# Design review: a minibinder against a phage ABA sandwich domain-containing protein

The target is a phage ABA sandwich domain-containing protein from Planctomycetota, possibly a single domain of it.

Target sequence: MSLAFAIDQLYASGWEAIEPKDCQWFDDGRAFPSVHRVSEEFHIAGYTLVIKSVQLFDCYRAEWHDENGVATGAVVGSSECEAAVYALAQLRRNV

Starting binder sequence: RKKAKKAKYRAHIVPPPGEENAYIIDLELEFDGERYSLTVYIPASPPGSLTVERVEVAEDDDDDNEAFATITITNDKGNTLELTVPFRRKR

None of these binders has been made or tested; their structures and binding effects are all predictions.

1. Under p.Ser45Asp and p.Leu83Phe, predicted binding to the target is far worse, and the starting design stays. Binder Leu83, on strand 6, rests against target Val75 and Val76, while binder loop residue Ser45 only grazes target Phe57. The variant cannot be placed reliably on the target. A rigid ring may fit poorly against these valines, but the new aspartate could also be responsible.

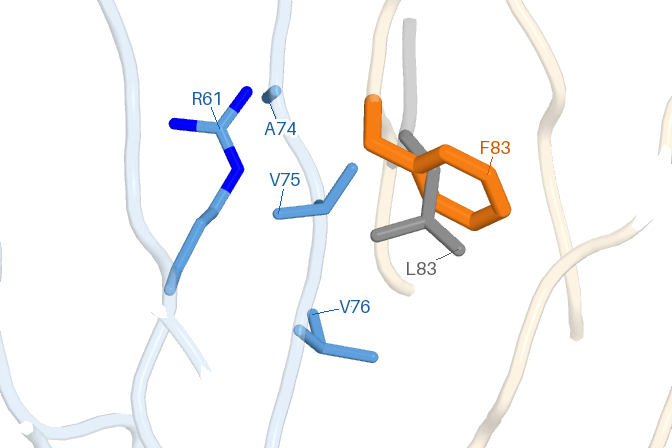
Binder p.Leu83Phe beside target Arg61, Ala74, Val75 and Val76, with the old side chain gray, the new one orange and target residues blue. The close-ups each come from a single predicted structure, whose polar contacts are dashed; the discussion ignores those that don't recur across predictions.

2. The variant with p.Ile42Leu and p.Thr84Ile, set against the starting design, is a stronger predicted binder, and both changes carry forward. Binder residue 84 keeps its backbone hydrogen bond with target Ala74, and isoleucine extends its packing from target Gly73 to Ala74 as well. Binder residue 42 skims target Val76 either way, and binder Pro86 loses target Trp64. A larger nonpolar side chain plausibly covers the small target residues better, though neither change is tested alone.

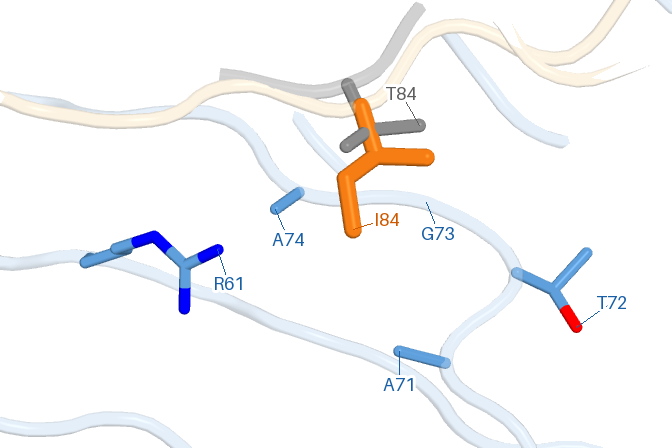
Binder p.Thr84Ile with target Arg61 and Ala71 through Ala74.

3. Introduced into the binder, p.Ser45His and p.Ile84Gln give a predicted affinity that is severely compromised, and both are dropped. Binder His45 reaches target Asp58, where serine had no lasting partner. Binder Gln84 retains isoleucine's contacts and adds a hydrogen bond to the backbone of target Gly73. These gains do not explain the loss; partly burying polar groups may cost more than they return.

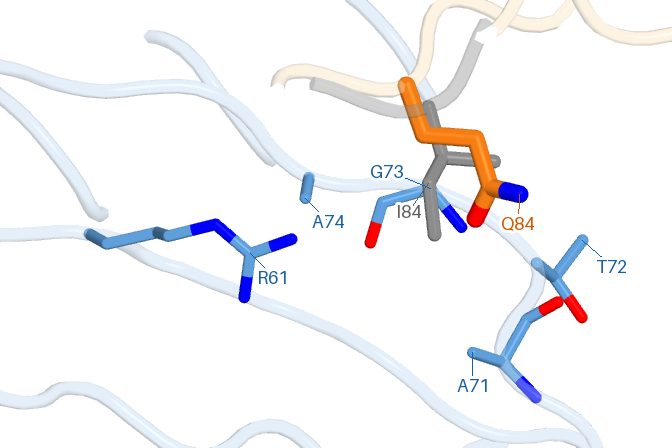
Binder p.Ile84Gln with target Arg61 and Ala71 through Ala74.

4. Once p.Leu81Val and p.Glu82Phe are introduced, the modelled interaction weakens sharply, so neither is kept. In the best design so far, binder Leu81 nestles among target Val54, Phe57 and Val76, and the backbone of binder Glu82 hydrogen-bonds to target Arg61. No dependable complex emerges for the variant. Valine may be too short for that hydrophobic cluster, but its effect cannot be separated from the phenylalanine's.

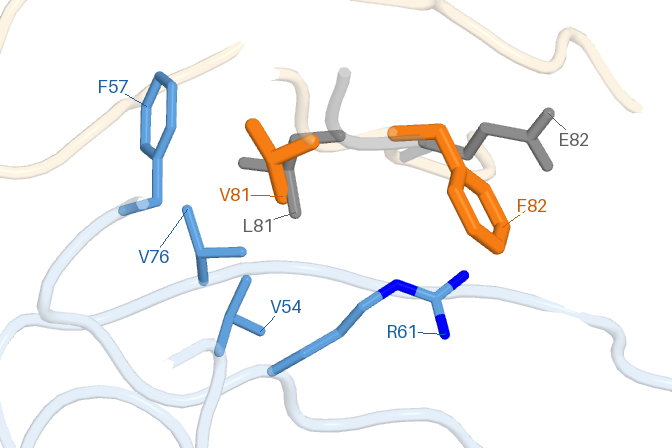
Binder p.Leu81Val and p.Glu82Phe with target Val54, Phe57, Arg61 and Val76.

5. For p.Pro43Gly versus the best design so far, predicted binding is a tie, and proline stays. Binder Pro43, on strand 3, lies against target Val76 and Gly77, which glycine merely brushes. Target Phe5 exchanges binder Tyr41 for binder Glu19, which also nears the like charge of target Asp8. The backbone of binder Thr39 gains a hydrogen bond to target Gln90, so gains and losses may cancel.

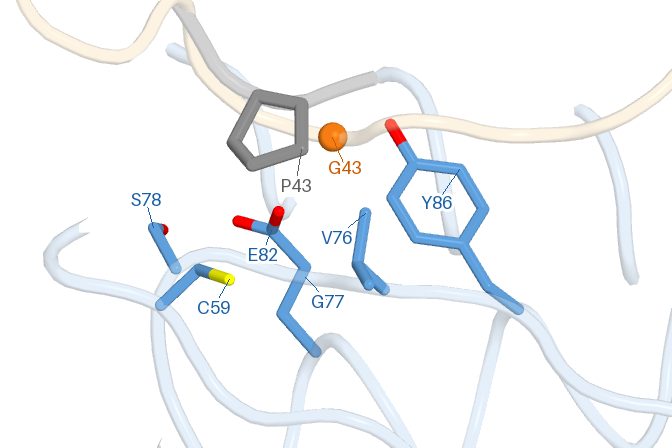
Binder p.Pro43Gly with target Val76, Gly77, Glu82 and Tyr86.

6. Under p.Phe68Asn, computed binding is essentially unaffected, and the change is not adopted. Binder Phe68, on strand 5, leans on target Thr72, which the smaller asparagine hardly reaches. Binder Arg1 also loses its hydrogen bond to the backbone of target Ala71. Neither contact appears to contribute much.

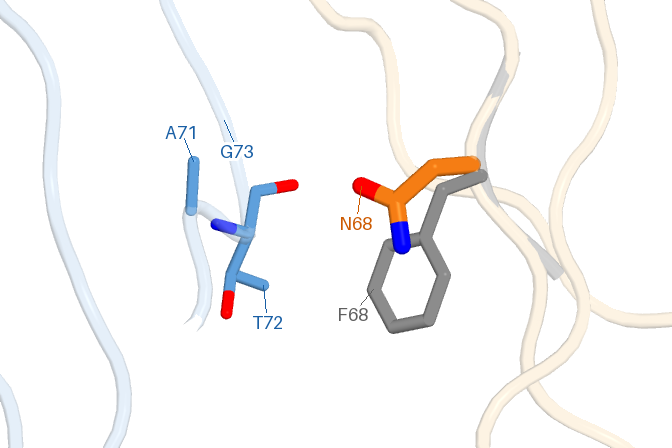
Binder p.Phe68Asn with target Ala71, Thr72 and Gly73.

7. The variant with p.Leu42Glu and p.Leu83Ala, set against the best design so far, is a much weaker predicted binder and is discarded. Its position on the target is uncertain. Alanine removes most of the binder side chain that covers target Val75 and Val76, while glutamate puts a charge where binder Leu42 lightly meets Val76. Either could disfavor binding to this nonpolar surface.

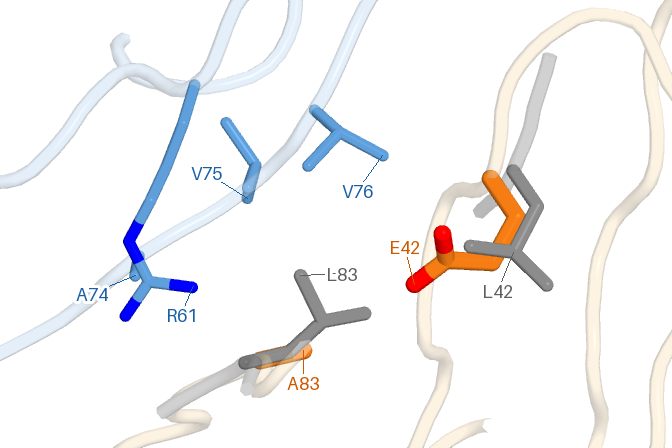
Binder p.Leu83Ala and p.Leu42Glu with target Arg61, Ala74, Val75 and Val76.

8. Introduced together, p.Pro43Ala and p.Leu83Lys give an expected affinity that is greatly reduced, and neither is retained. Binder Pro43 and Leu83 both contact target Val76 beforehand; afterward there is no trustworthy bound arrangement. Burying a lysine charge against valines seems the likelier cause, since glycine at binder position 43 is tolerated, but alanine is not tested alone.

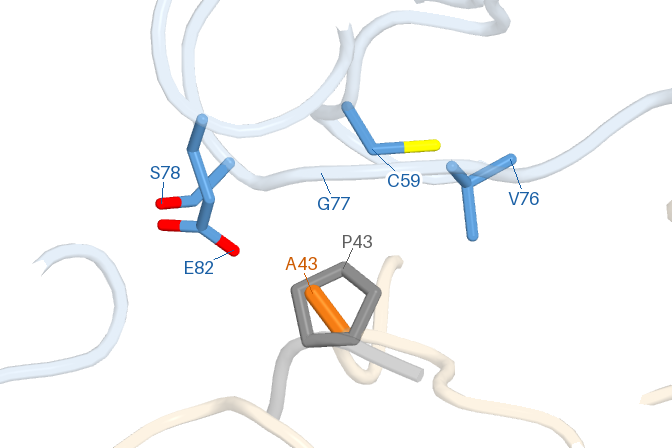
Binder p.Pro43Ala, with the variant overlaid on the earlier design's pose, beside target Cys59, Val76, Gly77 and Ser78.

9. Once p.Tyr41Trp and p.Leu81Gln are introduced, the predicted interaction weakens greatly, and both are set aside. Binder Tyr41, on strand 3, meets the rings of target Phe5 and Tyr86, and binder Leu81 sits among target Val54, Phe57 and Val76. The variant has no convincing docked position. Tryptophan may crowd the first site, or glutamine may be too polar for the second.

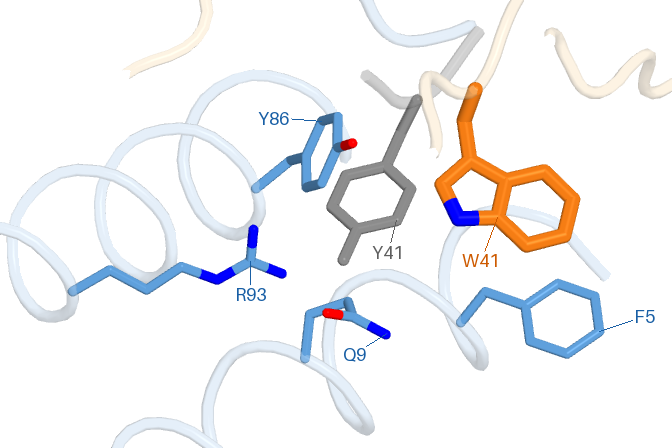
Binder p.Tyr41Trp with target Phe5, Gln9, Tyr86 and Arg93.

10. Between p.Arg1Trp and the best design so far, predicted binding is even, and arginine remains. The binder's first residue trades a hydrogen bond to the backbone of target Ala71 for one to target Asp66, and lays its ring against target Val70 and Thr72. Binder Ile84 and Pro86 also gain contacts, apparently to little effect.

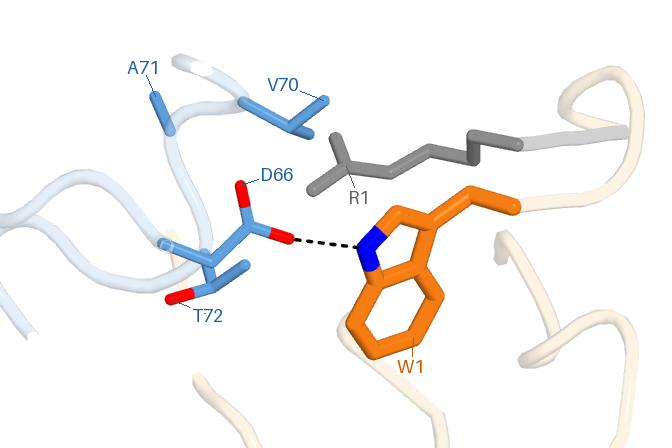
Binder p.Arg1Trp with target Asp66, Val70, Ala71 and Thr72.

11. Under p.Arg1Leu and p.Phe68Tyr, modelled binding is about the same, and neither carries forward. Binder Leu1 touches target Val70 in place of arginine's hydrogen bond to target Ala71. Binder Tyr68 rests on target Thr72 just as phenylalanine does. Both positions again look permissive.

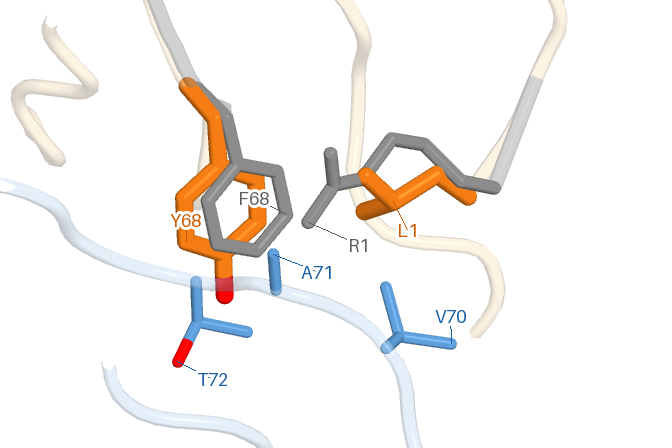
Binder p.Arg1Leu and p.Phe68Tyr with target Val70, Ala71 and Thr72.

12. The p.Leu83Tyr variant, set against the best design so far, is a weaker predicted binder, so leucine stays. Binder residue 83 shifts its packing from target Val75 and Val76 to Ala74 and Val75, and hydrogen-bonds to target Tyr86. This isolated change suggests that the new polar bond cannot make up for a compact aliphatic fit against the valines.

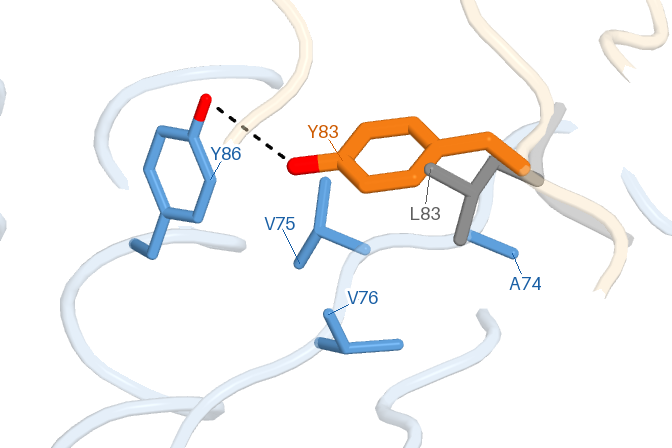
Binder p.Leu83Tyr with target Ala74, Val75, Val76 and Tyr86.

13. Introduced into the binder, p.Tyr41Asn and p.Pro43His give a computed affinity that is compromised, and both are dropped. Binder Asn41 still meets target Tyr86 but loses target Phe5. Binder His43 leaves target Val76, keeps Gly77 and reaches Cys59 and Ser78, while binder Asp60 approaches the like charge of target Asp66. Lost hydrophobic packing is a plausible cause, at either changed position.

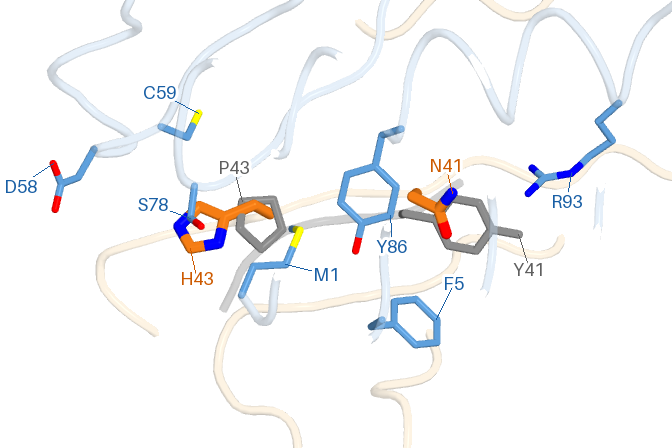
Binder p.Pro43His and p.Tyr41Asn with target Phe5, Cys59, Ser78 and Tyr86.

14. Once p.Leu83Ile is introduced, the predicted interaction persists essentially unaltered, and leucine is retained. Binder Ile83 covers the same target residues, Val75 and Val76. The site appears to accept either branching pattern when size and nonpolar character are preserved.

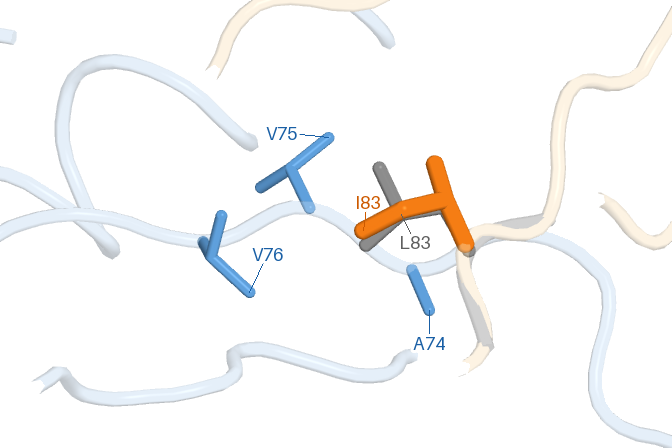
Binder p.Leu83Ile with target Ala74, Val75 and Val76.

15. For p.Pro43Gly with p.Pro86Gly versus the best design so far, the predicted advantage in binding goes to the variant, and both carry forward. Binder Gly43 loosens its contact with target Val76 and Gly77. Binder Gly86 gives up proline's packing and backbone hydrogen bond with target Asn94, and only grazes target Thr72. Elsewhere, binder Asn21 gains target Met1, and binder Leu50 gains target Phe57. Since p.Pro43Gly alone ties, the gain appears to need p.Pro86Gly, by itself or in combination. Removing rigid prolines may let the strands settle better.

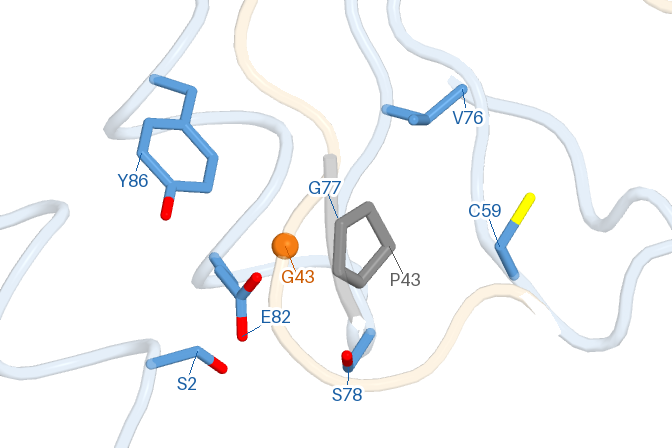
Binder p.Pro43Gly with target Ser2, Val76, Gly77, Glu82 and Tyr86.

16. Under p.Gly86Ala, expected binding is about the same, and glycine stays. Binder Ala86 remains marginal, skimming target Thr72 and Asn94. Binder Tyr41 and Gly43 gain backbone hydrogen bonds with target Val76, while binder Asn21 loses target Met1. The tie suggests that the absence of proline matters more here than glycine itself.

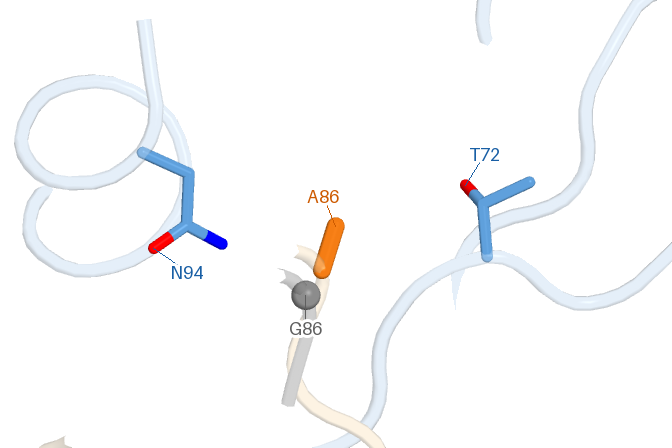
Binder p.Gly86Ala with target Thr72 and Asn94.

17. The variant with p.Arg1His and p.Asn21Asp is predicted to be an equivalent binder to the best design so far, and is not adopted. Binder His1 keeps target Val70 but loses the hydrogen bond to target Ala71. Binder loop residue Asp21 stays against target Met1 and adds a hydrogen bond to its backbone, while binder Asp60 nears target Asp66. These effects may be small or offsetting.

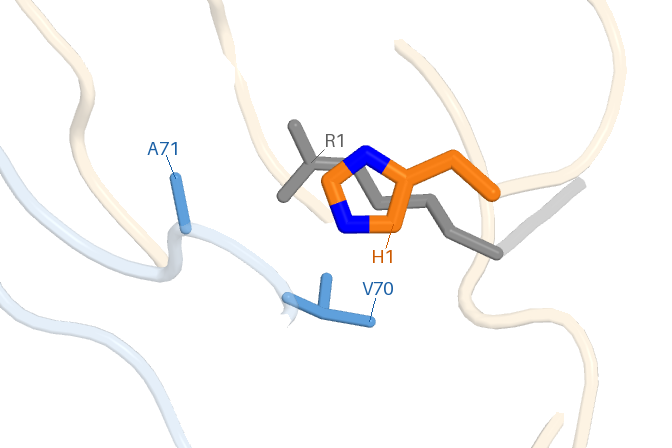
Binder p.Arg1His with target Val70 and Ala71.

18. Introduced into the binder, p.Asn79Asp gives a predicted affinity that is improved, and the change is kept. Binder residue 79, on strand 6, lies against target Leu56 and Phe57 before and after, so local contacts do not explain the benefit of the charge. Binder Tyr41 and Gly43 gain backbone hydrogen bonds with target Val76, and the backbone of binder Ala44 bonds to target Ser2. Better strand pairing may contribute, although the same Val76 bonds accompany a tie in trial 16.

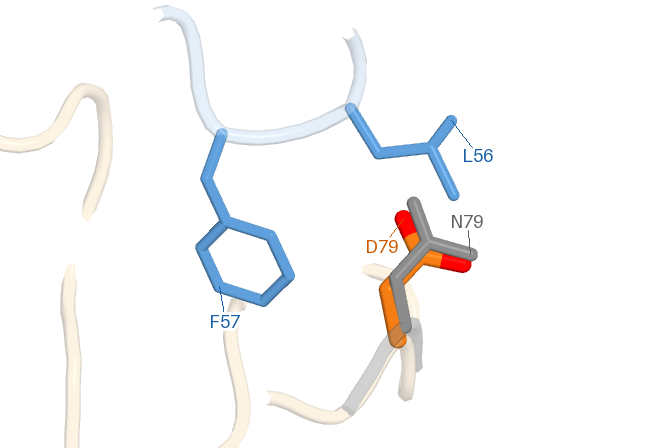
Binder p.Asn79Asp with target Leu56 and Phe57.

The best design overall comes from trial 18 and carries p.Ile42Leu, p.Pro43Gly, p.Asn79Asp, p.Thr84Ile and p.Pro86Gly. It is predicted to bind far better than the starting design, with a confidently modelled interface.

Final binder sequence: RKKAKKAKYRAHIVPPPGEENAYIIDLELEFDGERYSLTVYLGASPPGSLTVERVEVAEDDDDDNEAFATITITNDKGDTLELIVGFRRKR

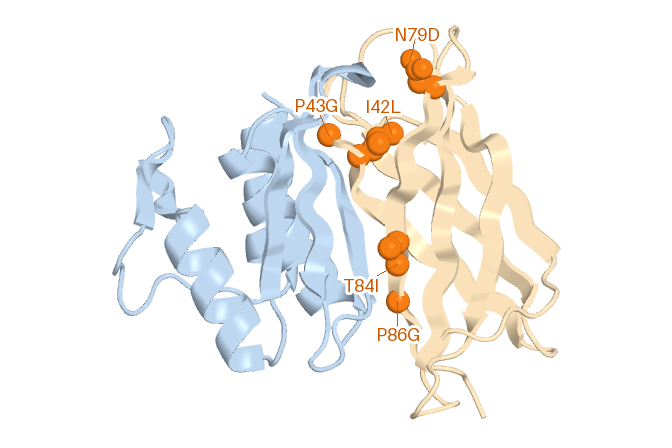
The whole final complex, with the target pale blue, the binder pale orange and side chains that differ from the start as orange spheres.

The predictions favor a binder that pairs its backbone with the target strand from Ala74 to Val76, through binder Tyr41, Gly43 and Ile84, and covers the surrounding surface with nonpolar side chains. The clearest preference is for leucine or isoleucine at binder position 83, against target Val75 and Val76. Evidence from paired changes also favors binder Leu81 among target Val54, Phe57 and Val76, binder Ile84 over target Gly73 and Ala74, and binder Tyr41 against target Phe5 and Tyr86. Aspartate is preferred to asparagine at binder position 79, as is Gly43 with glycine or alanine at 86 over the original prolines. Binder positions 1 and 68 accept varied side chains without benefit.

The predictions disfavor tyrosine at binder position 83. Less certainly, because each comes with a second change, they disfavor phenylalanine, alanine or lysine there, valine or glutamine at 81, glutamine at 84, and tryptophan or asparagine at 41. Overall, they favor preserving close nonpolar packing at the center of the interface over adding side-chain hydrogen bonds to it.